Scientist: The target is the archaeal prefoldin subunit alpha: MDSPHDIQMQELQQGLQGLQEQLQLLQRQKNELDHLTDSLTELQKNKNEDTVLVPFGAGIFVQAKIENSEKVILNVGANVVVEKNIADTLALVAKQSKELQTIEQSMQEELAHMSQQLQFLQMSQASE

The starting design is a 64-residue minibinder: SPLREAAERTRRILEAGEPTAAADLRRVIEEARRAGVERRDLLVALTRVFQAEGGMPLLLYLMS

In silico complex, binder last:
């Protein structure tokens, strides 16, 4: 039968695992924004209507040209679709990257706090 | 607290998946800010909801 300390430790360990998973998701989101920045920067440099290959599936591609390299259409979900020029989109992505960094720092601080609580419970149990 | 209320309302809006979700979420954010919730605290709390329910790009757009 589990003691109150065992229950607290299990909850802390599960919370730590969940927070670590959230941090991993956050890092993937940050990487996606970095790749988006690179892609938008390349689009901004496009002076000619270069042909691109669009994946159709099953290893089949179609040729296409970018019709408008001055604006992008942004779908953020929940039926929100907006048109923005590339410069404004780059500024938005930069702001979003900074928001993710802020969130990451907050979660890392919480991770450290939960690790200290777990360490105190482990030390308390060893003293018994 | 206004922060906990904002998180709970956000979860319900995301679970319902109605076409008005983005407008409803903007209202949740505005109301929490009016109630004195700091922007950073709101962003962190809502991130946890959006990571569980999906839709982080929407959160980042609405908070930008």
């Amino acid at each position: 039968m589990d003691s109150p300390h065992d229950i607290q430790m299990q909850e802390l360990q599960q919370g730590l695992q969940g927070l670590q998973e959230q941090l991993q998701l956050l890092q993937r989101q940050k990487n996606e924004l970095d790749h988006l920045t690179d892609s938008l920067t390349e689009l901004q440099k496009n002076k000619n209507e270069d042909t691109v290959l669009v994946p159709f599936g099953a290893g089949i591609f179609v040729q296409a040209k970018i019709e408008n390299s001055e604006k992008v259409i942004l779908n953020v979900g929940a039926n929100v679709v907006v048109e923005k020029n590339i410069a404004d989109t780059l500024a938005l992505v930069a702001k979003q990257s900074k928001e993710l960094q802020t969130i990451e720092q907050s979660m890392q601080e919480e991770l450290a706090h939960m690790s200290q609580q777990l360490q105190f419970l482990q030390m308390s149990q060893a003293s018994e | 607290s206004p922060l906990r209320e904002a998180a709970e309302r956000t979860r319900r809006i995301l679970e319902a998946g109605e076409p008005t979700a983005a407008a409803d979420l903007r209202r949740v954010i505005e109301e929490a800010r009016r109630a004195g919730v700091e922007r950073r605290d709101l962003l962190v709390a809502l991130t946890r909801v959006f990571q569980a329910e999906g839709g982080m790009p929407l959160l980042l757009y609405l908070m930008s």

What is the site like?

Colleague: It combines two helical stretches of the target, L19 to Q29 and L92 to E110, with strand and loop residues from V76 to K84. Hydrophobic side chains lie among glutamines and glutamates, and the binder meets them mainly with helices 3 and 4. All the structures and effects here are model predictions, untested by experiment.

Scientist: The first step pairs A21D with R48Q. Binder A21 grazes target A78, and binder R48 forms a salt bridge with target E110. What happens?

Colleague: The pair is predicted to impair binding. The binder shifts, with D21 brushing target V80 and Q48 resting against target L25. Losing the salt bridge may matter, but the mutations can't be separated.

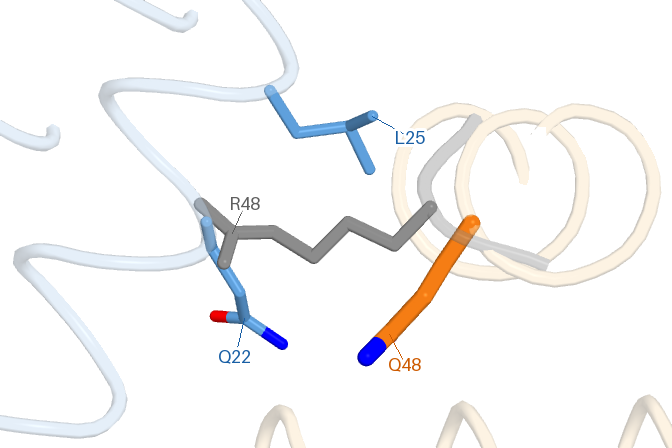
R48Q near target Q22 and L25, with the old binder laid onto the new pose, the old side chain gray, the new one orange and target residues blue. The close-ups each come from a single predicted structure, whose polar contacts are dashed; the text counts only contacts that most of the models share.

Scientist: What about A21L alone, at that light contact with target A78?

Colleague: Predicted affinity is lower, and the model can't place the binder reliably. Leucine may be too bulky here, though no contacts confirm that.

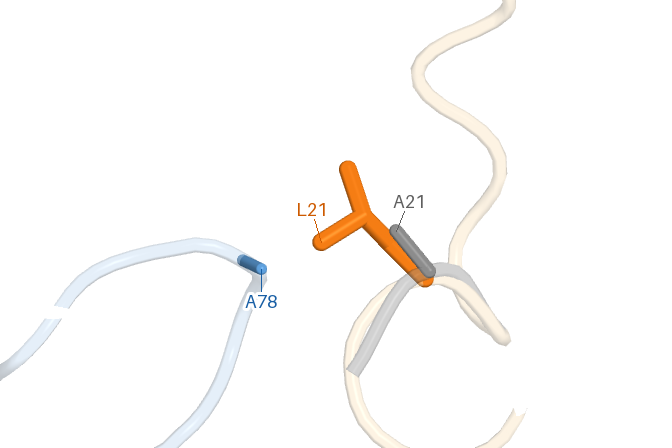
A21L beside target A78, with the variant laid onto the earlier design's pose.

Scientist: Next come L43W and Y61I. Binder L43 touches target E99 and I103, while binder Y61 covers target L74, V76, V80, V82 and L92.

Colleague: Together they are predicted to impair binding. The binder docks differently: W43 reaches target L25, L26, Q29, L100, I103 and M107, while I61 meets only target Q96. Giving up the tyrosine's hydrophobic patch may outweigh the tryptophan's gains.

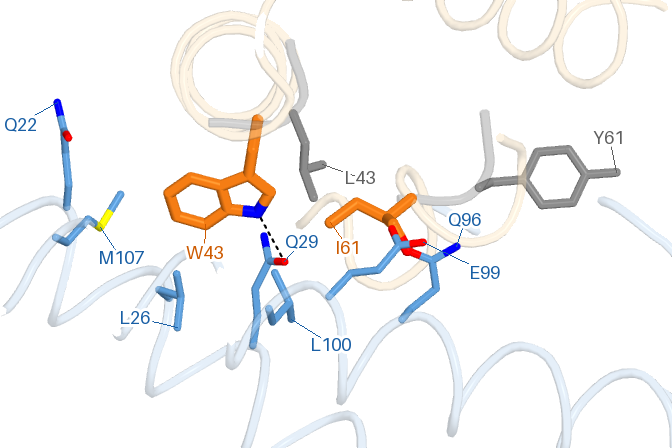
Y61I and L43W with target residues including L26, Q29, Q96, L100 and M107.

Scientist: And A22L with Q51R? Binder A22 skims target A78 and V80, and binder Q51 lies against target Q22, hydrogen bonding to its backbone.

Colleague: Predicted affinity is far lower, with no dependable placement. Both side chains grow, so crowding is plausible at either position.

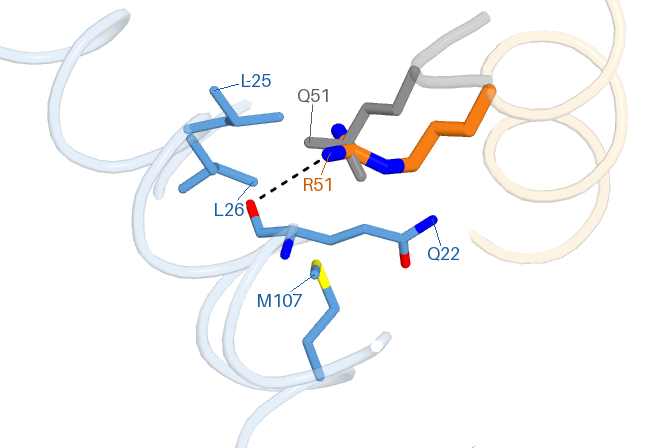
Q51R with target Q22, L25, L26 and M107.

Scientist: How does L43N fare, replacing the leucine against target E99 and I103?

Colleague: It is predicted to impair binding severely, and the docking becomes uncertain. Asparagine is polar, so it probably makes a poor cover for the hydrophobic side chain of target I103.

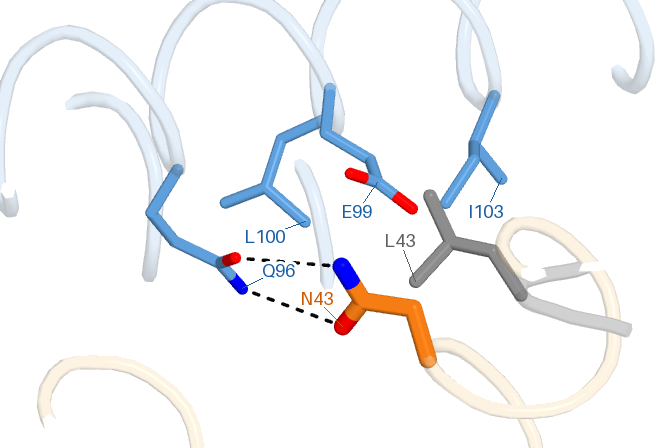
L43N with target Q96, E99, L100 and I103.

Scientist: Now R33E and M56F. Binder R33 has no lasting target contact, and binder M56 only brushes target Q29 and L100.

Colleague: Predicted affinity falls. No trustworthy arrangement emerges, so there are no contacts to show whether the charge reversal or the rigid ring is responsible.

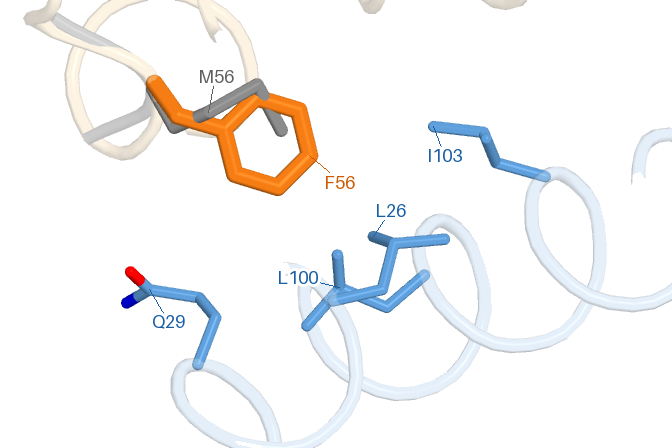
M56F with target L26, Q29, L100 and I103.

Scientist: What does L43I do at the contact with target E99 and I103?

Colleague: Predicted binding is essentially unchanged, so the starting design stays. I43 keeps both contacts, suggesting that a similarly sized hydrophobic residue fits. The binder shifts, and its R40 takes over the salt bridge to target E110 from its R48.

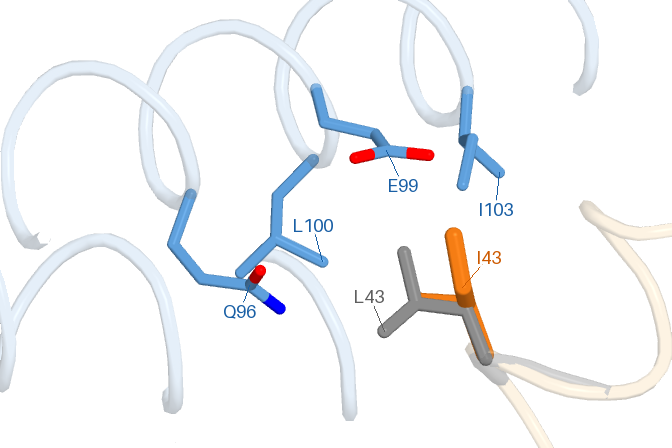
L43I with target Q96, E99, L100 and I103, the old binder laid onto the new pose.

Scientist: Take Q51T with L60Q. Binder Q51 hydrogen bonds to the backbone of target Q22, and binder L60 sits against target Q96 and L100.

Colleague: This step is predicted to impair binding and leaves the binder's position unresolved. Threonine may be too short for the hydrogen bond, or glutamine too polar for target L100.

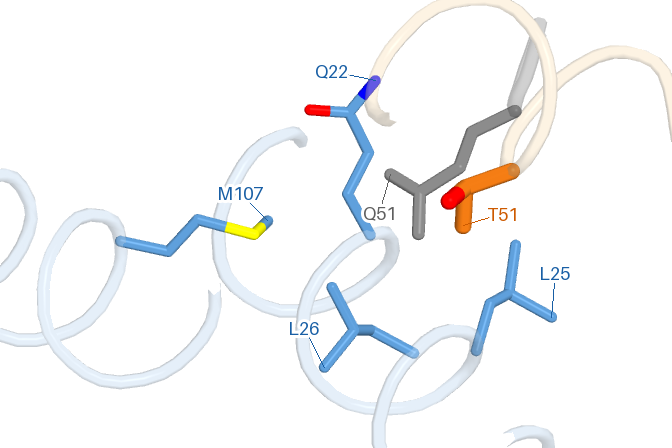
Q51T with target Q22, L25, L26 and M107.

Scientist: Suppose we have L60Y and Y61L, changing the leucine on target Q96 and L100 and the tyrosine on the patch around target V76.

Colleague: Predicted affinity is lower. In a shifted complex, Y60 touches target Q96 and hydrogen bonds to it through the backbone, but misses target L100. L61 keeps only target L92. Moving the ring one position along apparently leaves much of the patch uncovered.

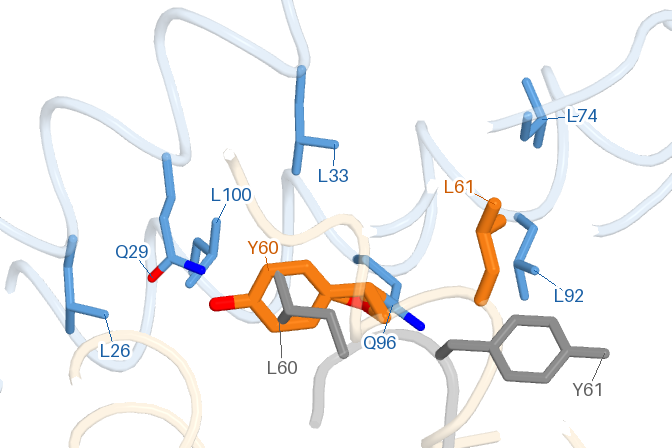
Y61L and L60Y with target residues including L74, L92, Q96 and L100.

Scientist: Then R48I and Y61M, replacing the salt bridge partner of target E110 and that same tyrosine?

Colleague: The model predicts that they impair binding, and it settles on no clear placement. Isoleucine can't pair with a glutamate, and methionine lacks a broad ring, so either could contribute.

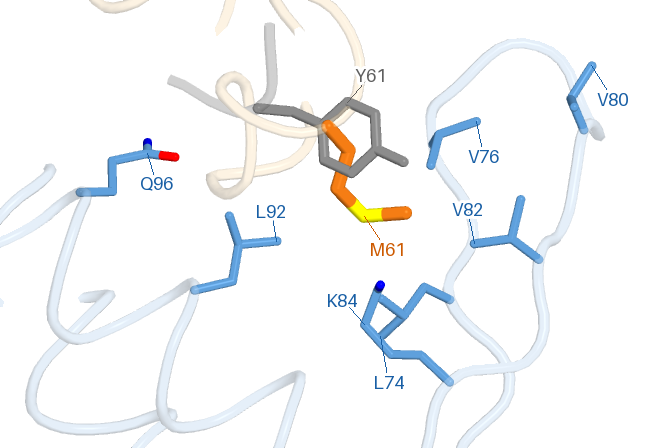
Y61M with target residues including L74, V76, V80, V82 and L92.

Scientist: What about T47W? This threonine on binder helix 3 touches target I103.

Colleague: It is predicted to improve binding and becomes the best design so far. W47 keeps target I103, adds Q22, L25, L26 and M107, and both touches and hydrogen bonds to Q29. The large indole probably fills space between the target helices that threonine leaves open, and its NH suits a neighboring glutamine. Binder R48 also gains a hydrogen bond to target Q22, which binder Q51 releases.

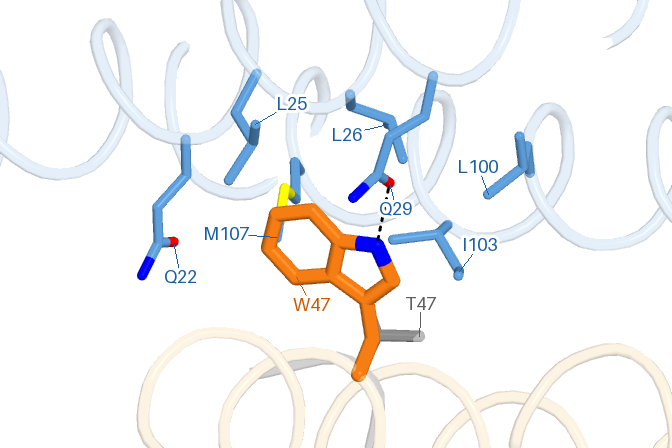
T47W with target Q22, L25, L26, Q29, L100, I103 and M107.

Scientist: On top of W47, consider P19T and R48T. Binder P19, in a loop, grazes target A78 and N79, while binder R48 now engages target Q22, M107 and E110.

Colleague: Predicted affinity drops sharply, and the complex is poorly defined. Threonine lacks arginine's reach and charge, a likely cost, though removing the proline could also loosen the loop.

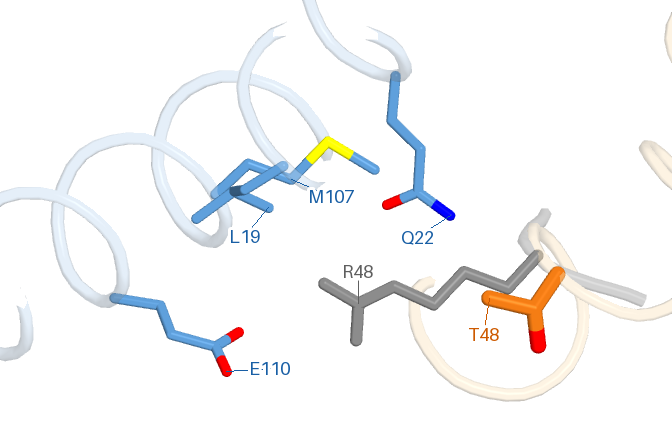
R48T with target L19, Q22, M107 and E110.

Scientist: And R39T with P57Q? Binder R39 forms a salt bridge with target E99, and binder P57 rests on target V76.

Colleague: They are predicted to impair binding greatly, with no reliable docking. The step removes both a charge pair and a compact nonpolar contact, and either loss might explain it.

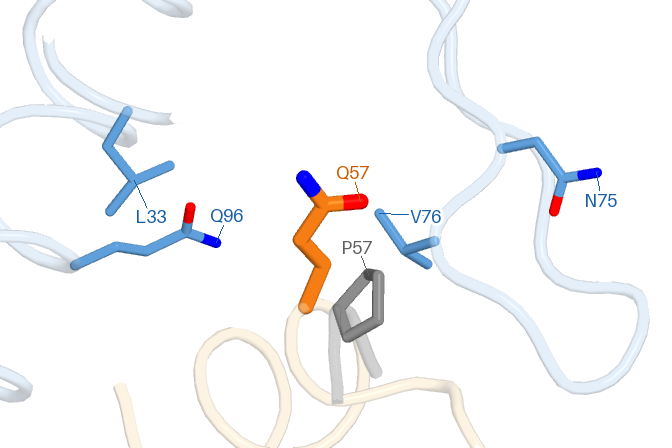
P57Q with target L33, N75, V76 and Q96.

Scientist: Next is E15R with R33E, on binder helices 1 and 2. Neither original residue makes steady contact with the target.

Colleague: Predicted affinity is higher, so both join W47 in the best design so far. Neither new residue holds a target contact, so the interface doesn't explain the gain. Charge interactions within the binder might, but neither mutation can be credited alone.

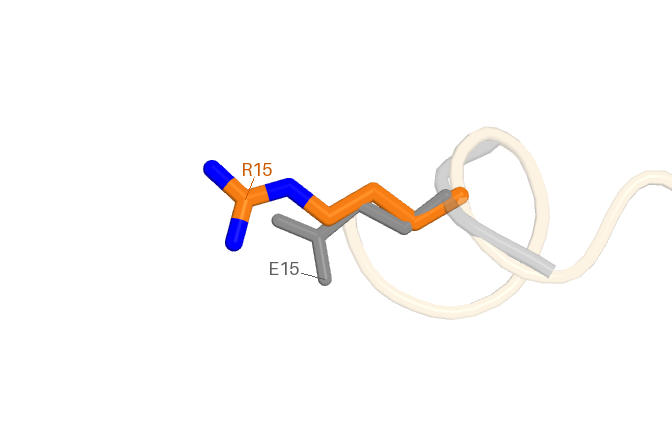
E15R, with no target residue close enough to be drawn.

Scientist: What does T20S do, at a binder loop position with no persistent target contact?

Colleague: It leaves predicted binding about the same and isn't carried forward. S20 also makes no steady contact, so the missing methyl group probably matters little.

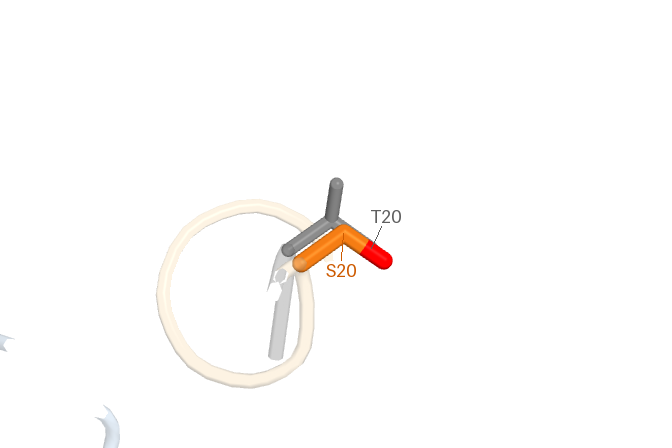
T20S, with no target residue near enough to be shown.

Scientist: How about Q51N and M56F? Binder Q51 now touches target L25 and hydrogen bonds to target Q29, which binder M56 also touches.

Colleague: Predicted affinity is lower. N51 keeps both interactions, and F56 touches target Q29 and L100. However, binder L60 loses target L100, and binder Y61 loses target L92. The ring may displace its neighbors. Both steps containing M56F lower predicted affinity, but neither isolates it.

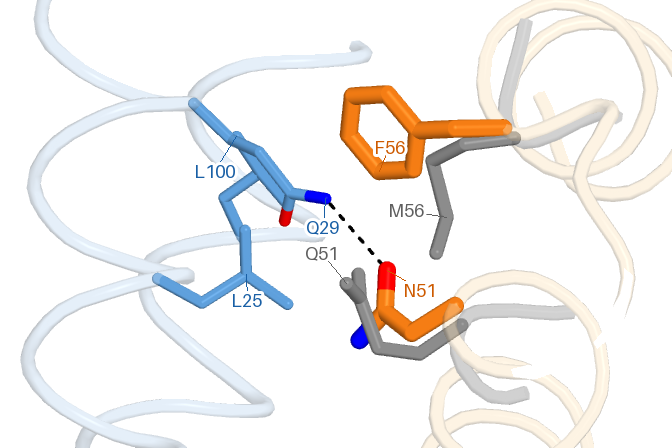
Q51N and M56F with target L25, Q29 and L100.

Scientist: Which design is best overall?

Colleague: The one carrying T47W, E15R and R33E. Its predicted affinity is far higher than the starting design's, and its interface is modelled with confidence.

Its sequence is: SPLREAAERTRRILRAGEPTAAADLRRVIEEAERAGVERRDLLVALWRVFQAEGGMPLLLYLMS

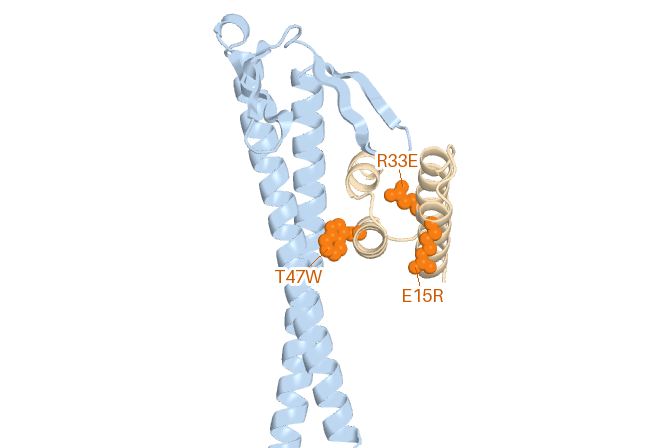
The whole final complex, with the target pale blue, the binder pale orange and the side chains that differ from the start as orange spheres.

Scientist: So what does this target want from a binder?

Colleague: The predictions favor a hydrophobic center with polar partners around it. On binder helix 3, that means tryptophan at 47, spanning both target helices, and leucine or isoleucine at 43 against target I103, which binder V44 also touches. Binder arginines 39, 40 and 48 pair with target E99, E109 and E110, respectively, and an amide at 51 hydrogen bonds to target Q29.

On binder helix 4, they favor keeping Y61 over target V76, V80, V82 and L92, and L60 against target L100. Binder P57 and L58 rest on target V76, with L58 adding a backbone-to-backbone hydrogen bond. Away from the interface, binder R15 and E33 are favored as a pair.

The clearest things to avoid in the binder are asparagine at 43 and leucine at 21. The predictions also disfavor replacing R39, R48, P57, L60 or Y61, or putting phenylalanine at 56, although that evidence comes entirely from paired mutations.